# Reading the interface between a minibinder and the HicA toxin

The surface this binder covers on HicA, the toxin of a Sphingobacteriaceae toxin-antitoxin system, is a largely hydrophobic patch of β-strands bordered by loops and part of a helix. The 65-residue minibinder pairs a short strand with one of those strands, lays its first helix across the patch and reaches the rim with its third helix.

Target sequence: MIPLTQSSLDKLESLFNDLGYKLRLEKGSFRTGACMLQNAKVVVINKFSTVDMKVLSLLQILQTIEVDDNLIQDKLKTFYQNIKKIKSTV

Starting binder: DLRFFGGNLEALKVFLRYWFREAYRKAPGKRKEIKRIIRKALKNWNSEKAIKEATKELILILEAN

Modelled complex:
Amino acid sequence: MIPLTQSSLDKLESLFNDLGYKLRLEKGSFRTGACMLQNAKVVVINKFSTVDMKVLSLLQILQTIEVDDNLIQDKLKTFYQNIKKIKSTV
Amino acid sequence: DLRFFGGNLEALKVFLRYWFREAYRKAPGKRKEIKRIIRKALKNWNSEKAIKEATKELILILEAN
């Protein structure tokens, strides 16, 4: 399990950005989600959720999307590989 | 095809508002079509299918622009 901290959240946001997603912090009562059509990629993050819930939500979405490892910047590759090791427990 | 990951009905509405704003701003020549798309979605505001279809139509307008 990666730490459920602001540092992990920052890394996850950077990782989604590397993958071509625009990230939007939005107010509301919705559950954090992502949409994609070709190059139109957006994640909407519930601004009112806690840091730990934001991290868990982004991890869940990351498990379900297609990831091109070649897009991931070098400094995030170890972080991403650790996430991949954990995915089998969910 | 338009893919959604996580989220719920309310998240679909947030996506629709985002893409409406982007399309309305960036495609001024298609504002009549954009307004028609939104009016149709508002008539079926609790239908995931209607909201997803409206979002797809707006993204396609943006990609054609």
């Amino acid at each position: 399990m990666i730490p459920l901290t602001q540092s992990s959240l920052d890394k996850l946001e950077s990782l989604f950005n590397d993958l071509g997603y625009k990230l939007r912090l939005e107010k509301g009562s919705f559950r954090t989600g992502a949409c994609m059509l070709q190059n139109a990629k957006v994640v909407v993050i519930n601004k009112f959720s806690t840091v730990d819930m934001k991290v868990l939500s982004l991890l869940q979405i990351l498990q379900t999307i297609e990831v091109d490892d070649n897009l991931i910047q070098d400094k995030l590759k170890t972080f991403y590989q650790n996430i991949k090791k954990i995915k089998s427990t969910v | 095809d338009l893919r959604f990951f996580g989220g719920n009905l309310e998240a679909l509405k947030v996506f629709l508002r985002y893409w409406f704003r982007e399309a309305y701003r960036k495609a001024p020549g298609k504002r009549k079509e954009i307004k028609r798309i939104i009016r149709k979605a508002l008539k079926n505001w609790n239908s995931e299918k209607a909201i997803k279809e409206a979002t797809k139509e707006l993204i396609l307008i943006l990609e054609a622009n």

All structures and outcomes here are computed, not measured. Each trial mutates the working design, the best binder so far, which at first is the starting sequence. Residues belong to the binder unless marked as the target's.

## 1. E10H and F15V

In the first helix, E10 rests against target F30, while F15 covers target G33, A34, C35, V42 and V44. Mutating both is expected to reduce affinity sharply, and no reliable bound structure emerges. Valine may be too small to fill the space the ring leaves, though the histidine could share the blame.

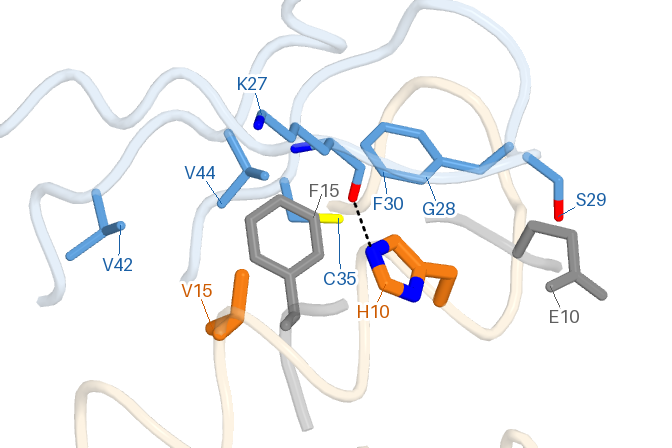
F15V and E10H, with old side chains in gray, new ones in orange and target residues, including F30, C35, V42 and V44, in blue. Dashes in these pictures mark polar contacts in a single prediction; the text counts only contacts that most of the models share.

## 2. L2Y

L2, in the loop before the binder's strand, only grazes target C35, M36 and L37. Tyrosine scores below the working design. Its ring meets target C35 and L37, and R3 settles against target M36, but F4 loses target C35. These contacts do not clearly explain the decline.

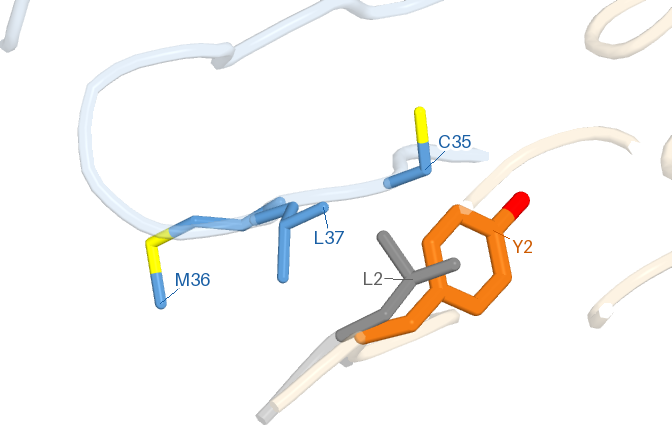
L2Y beside target C35, M36 and L37.

## 3. F4P

F4 sits in the binder's strand and leans on target C35. The predicted effect of proline is strongly negative, leaving the binder's placement uncertain. Proline lacks an amide hydrogen and restricts the backbone, so it probably distorts the strand between R3 and F5, which both hydrogen-bond to the target.

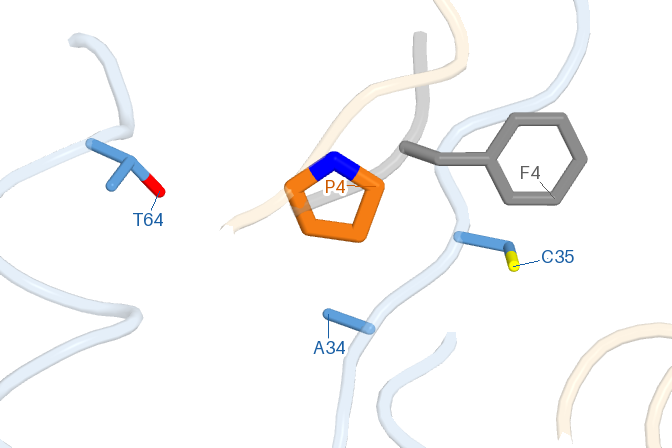
F4P with target A34, C35 and T64.

## 4. F15Y

This mutation adds a hydroxyl to the ring lying over target G33, A34, C35, V42 and V44. It is heavily disfavored by the calculation, which finds no convincing complex. The likely problem is a longer side chain pushing a polar group into a snug, nonpolar site.

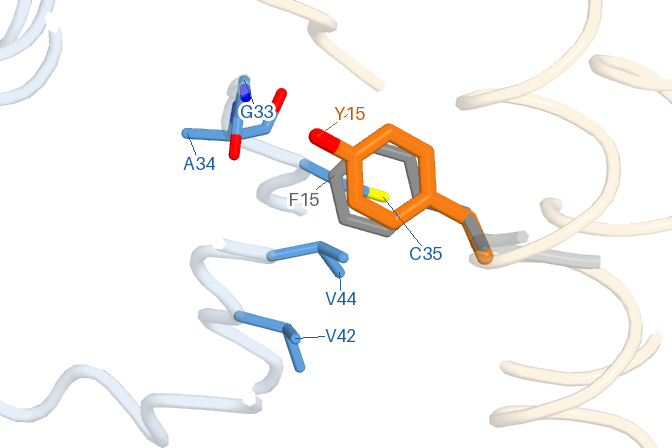
F15Y among target G33, A34, C35, V42 and V44.

## 5. D1L and R3M

D1 brushes target M36 and L37 from the binder's tip, and R3, in the strand, pairs its backbone with that of target M36. With both made hydrophobic, the modelled interaction gets weaker. L1 remains peripheral and M3 keeps the hydrogen bond, so the contacts offer no clear cause.

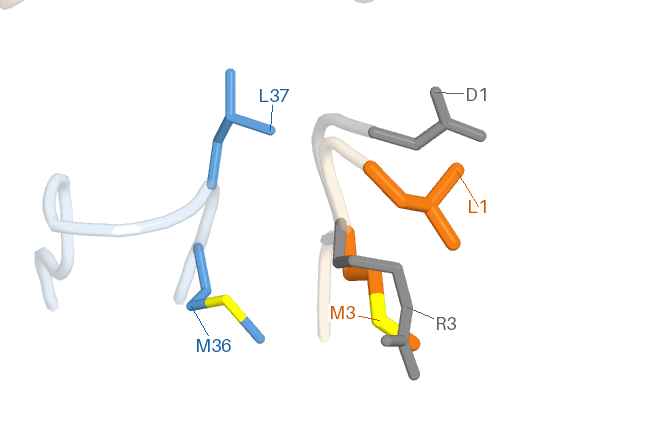
R3M and D1L near target M36 and L37.

## 6. G7W and K56I

G7, in the loop after the strand, makes backbone hydrogen bonds to target R31 and T32. K56, in the third helix, hardly reaches target L37. The pair scores far below the working design, with no dependable binding position. Tryptophan may not suit a turn built around glycine's flexibility, but its effect cannot be separated from that of K56I.

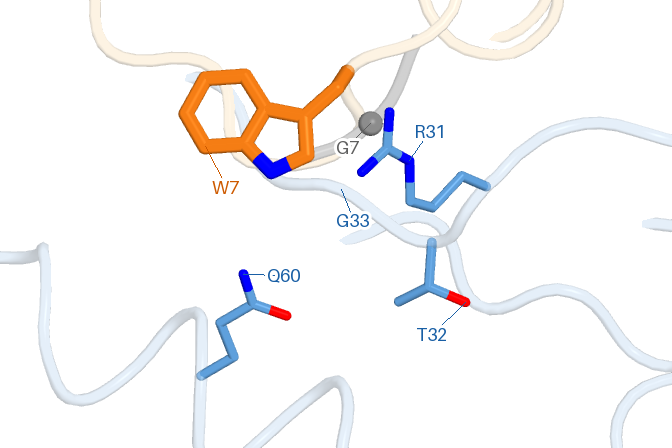
G7W laid onto the working design's pose, with target R31, T32, G33 and Q60.

## 7. F5V and E10V

F5 pairs its backbone with target A34 and contacts target A34, T64 and I65, while E10 lies against target F30. The predicted effect of two valines is about neutral, and the working design stays unchanged. V5 keeps the backbone bond and now touches target M36, I61 and T64, V10 still meets target F30, and R3 gains packing with target M36. One set of contacts may simply replace another.

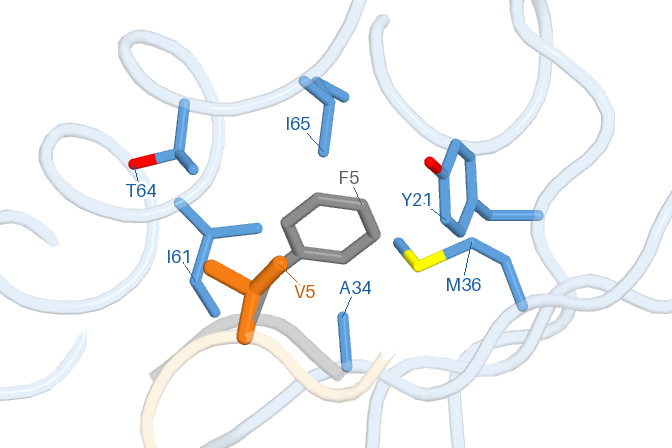
F5V with target A34, M36, I61, T64 and I65.

## 8. A11M

A11 points its methyl group from the first helix toward target F30. Methionine is expected to reduce affinity greatly. It keeps that contact and also reaches target G33, but an added contact need not be comfortable: a long side chain probably crowds a spot where the helix passes close to the target.

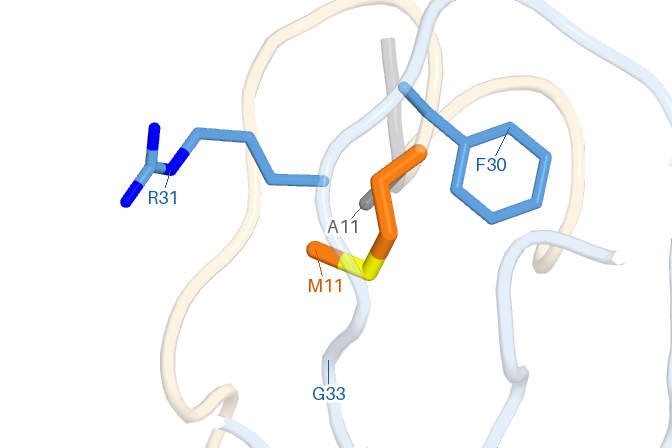
A11M next to target F30, R31 and G33.

## 9. V14K

V14, one helical turn along, nestles against target E26, F30 and V44. Lysine is disfavored by the calculation. It retains target E26 and F30 and hydrogen-bonds to the backbone of target K27, but gives up target V44. The polar bond apparently fails to repay the lost hydrophobic packing.

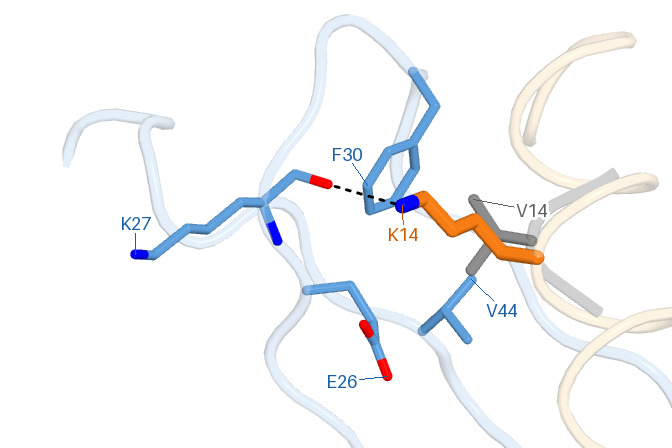
V14K with target E26, K27, F30 and V44.

## 10. L2W and F5M

L2 skims target C35, M36 and L37, and F5 contacts target A34, T64 and I65. The modelled interaction weakens when both are replaced. W2 lies against target C35 and L37, and M5 keeps its backbone bond while touching target M36 and I65. As with L2Y, R3 gains target M36 and F4 loses target C35. A large ring at position 2 may be unhelpful, though M5 could contribute.

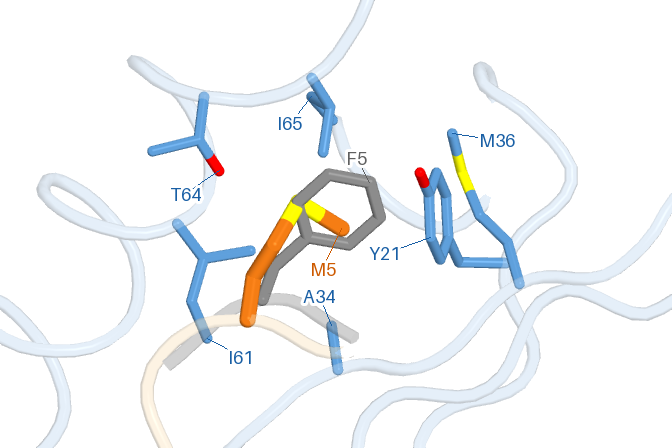
F5M with target A34, M36, I61, T64 and I65.

## 11. F15I

F15 spans target G33, A34, C35, V42 and V44 at the center of the patch. Isoleucine is expected to enhance affinity, and this variant becomes the working design. I15 holds target C35, V42 and V44, L2 takes over from F4 against target C35, and R3 gains packing with target M36. Isoleucine plausibly offers a better fit, with more nonpolar bulk than valine and less than an aromatic ring.

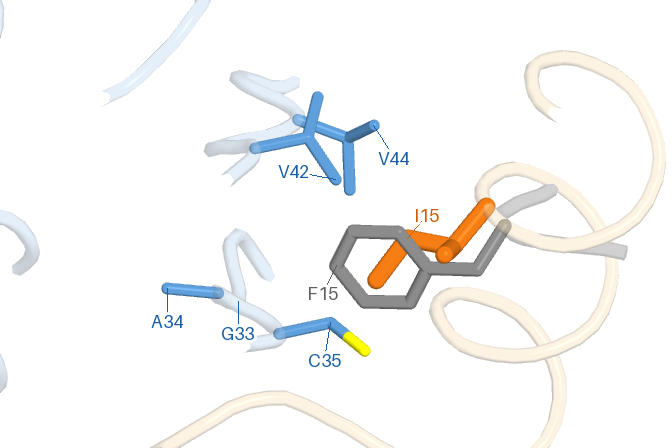
F15I among target G33, A34, C35, V42 and V44.

## 12. R3V and E63G

In the new working design, R3 pairs with and leans on target M36 and forms a salt bridge with target E66. E63, late in the third helix, lightly touches target L37, Q38 and A40. The predicted effect is negative. V3 keeps only the backbone bond and G63 has no lasting contact, although F4 gains target C35 and I15 gains target A34. Losing arginine's contacts or loosening the helix with glycine could be responsible.

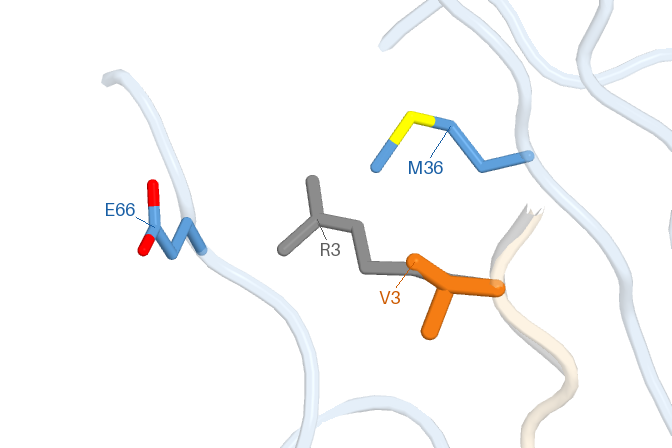
R3V with target M36 and E66.

## 13. N8D and I59F

Loop residue N8 rests on target R31 and hydrogen-bonds to its backbone. I59, in the third helix, sits against target L37 and A40. This variant scores far below the working design. Both positions keep their contacts, with D8 adding target F30 and F59 adding target Q38. However, F5 loses target T64 and G7 loses its bonds to target R31 and T32, suggesting that the binder shifts.

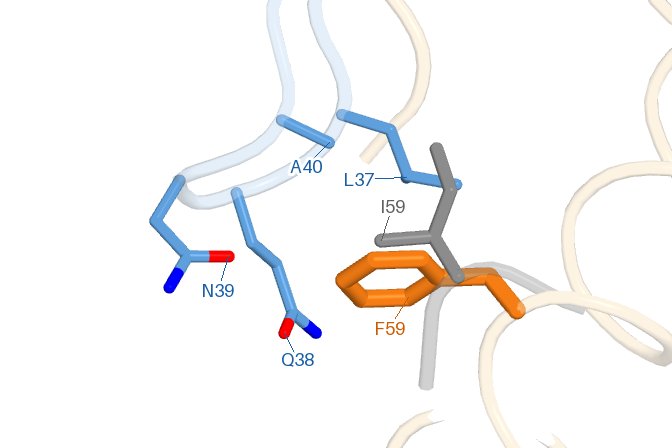
I59F beside target L37, Q38, N39 and A40.

## 14. N8Y

Here N8, the small polar partner of target R31, becomes aromatic. The calculation strongly disfavors the change and cannot place the binder with confidence. Tyrosine is probably too bulky to maintain the hydrogen bond where the two loops meet.

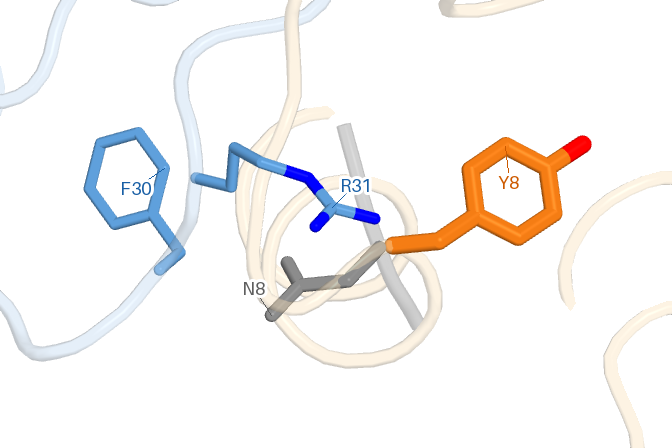
N8Y laid onto the working design's pose, with target F30 and R31.

## 15. I59Q

I59 provides a nonpolar surface for target L37 and A40. With glutamine, the modelled interaction gets much weaker. Q59 touches the same residues, yet F5 again loses target T64 and G7 its bonds to target R31 and T32. Isoleucine's shape and hydrophobicity may help seat the whole binder.

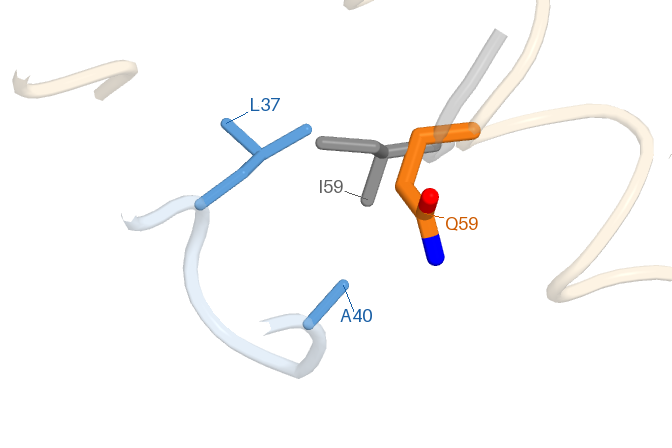
I59Q beside target L37 and A40.

## 16. N8D

N8, which contacts target R31, now becomes aspartate without an accompanying mutation. The variant scores about level with the working design and is not carried forward. Similar in size to asparagine, D8 preserves the contacts with target R31 and adds target F30, while G7 loses its bond to target R31. This points to I59F as the main liability in trial 13.

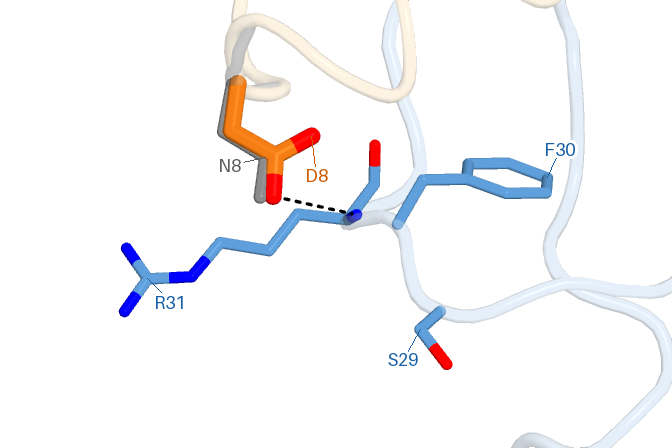
N8D with target S29, F30 and R31.

## 17. G7D

G7 uses its backbone to hydrogen-bond with target R31 and T32. Aspartate has a large negative predicted effect. The bond to target T32 disappears and I15 loses target V42 while gaining target A34. L2 moves from target C35 to L37, and F4 regains target C35. A side chain here likely reshapes the turn and disturbs the packing on either side.

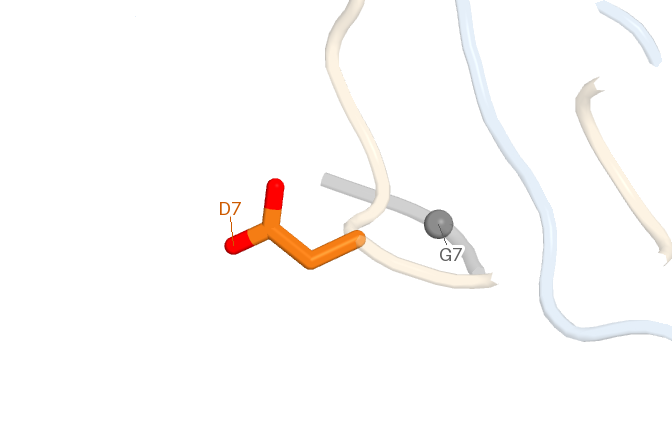
G7D with the old binder laid onto the new pose and no target residue close enough to draw.

## 18. F5V and E63L

F5 contacts target A34, T64 and I65, while E63 sits at the fringe of target L37, Q38 and A40. The pair is favored by the calculation and joins the working design. V5 keeps its backbone bond and meets target M36, I61 and T64. L63 rests on target Q38 and L60 gains target L37, although G7 loses its bond to target R31 and I59 loses target A40. Since F5V with E10V was neutral, better packing by the third helix is a plausible cause, but neither mutation is tested alone.

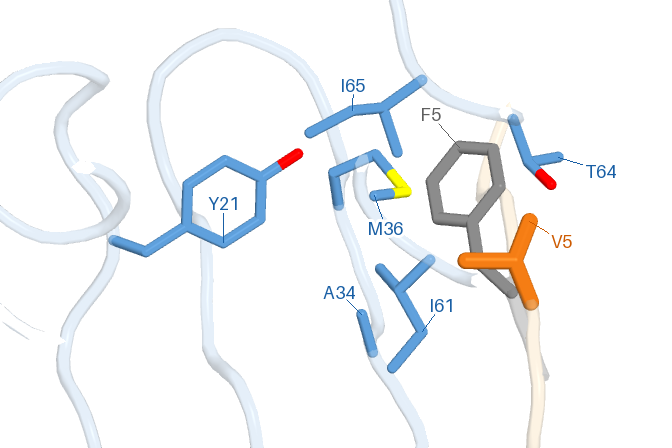
F5V surrounded by target A34, M36, I61, T64 and I65.

## What this target wants from a binder

The best design overall comes from trial 18 and carries F5V, F15I and E63L. It scores far above the start, and its interface is predicted with confidence.

Final binder: DLRFVGGNLEALKVILRYWFREAYRKAPGKRKEIKRIIRKALKNWNSEKAIKEATKELILILLAN

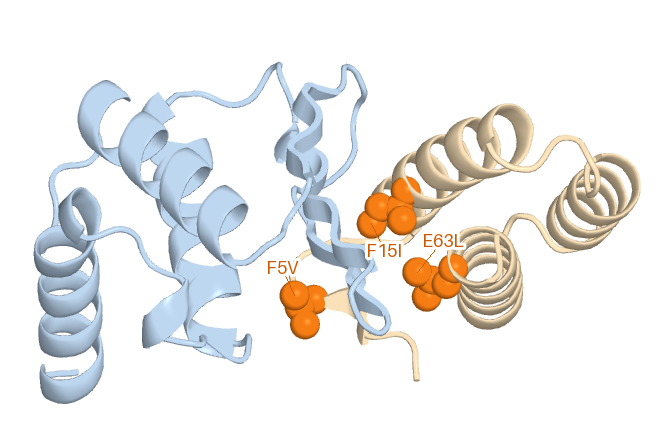
The final complex, with the target in pale blue, the binder in pale orange and side chains that differ from the start as orange spheres.

The predictions favor an intact strand whose positions 3 and 5 pair with the backbones of target M36 and A34, with arginine at 3 and a hydrophobic residue such as valine at 5. In the following loop, they prefer glycine at 7 and a small polar residue, asparagine or aspartate, at 8.

On the first helix, they favor closely fitted nonpolar side chains: alanine at 11 against target F30, valine at 14 reaching target V44, and isoleucine at 15 over target C35, V42 and V44. In the final model, Y18 and W19 also cover target V42 and R17 forms a salt bridge with target E26, though these positions are never varied. On the third helix, the preferred arrangement puts I59 and L60 against target L37 and L63 against target Q38.

The calculations argue against proline in the strand, large rings at 2, 8 or 59, extra bulk at 7 or 11, and polar groups at 14, 15 or 59. On this surface, a side chain's fit appears to matter more than how many target residues it touches.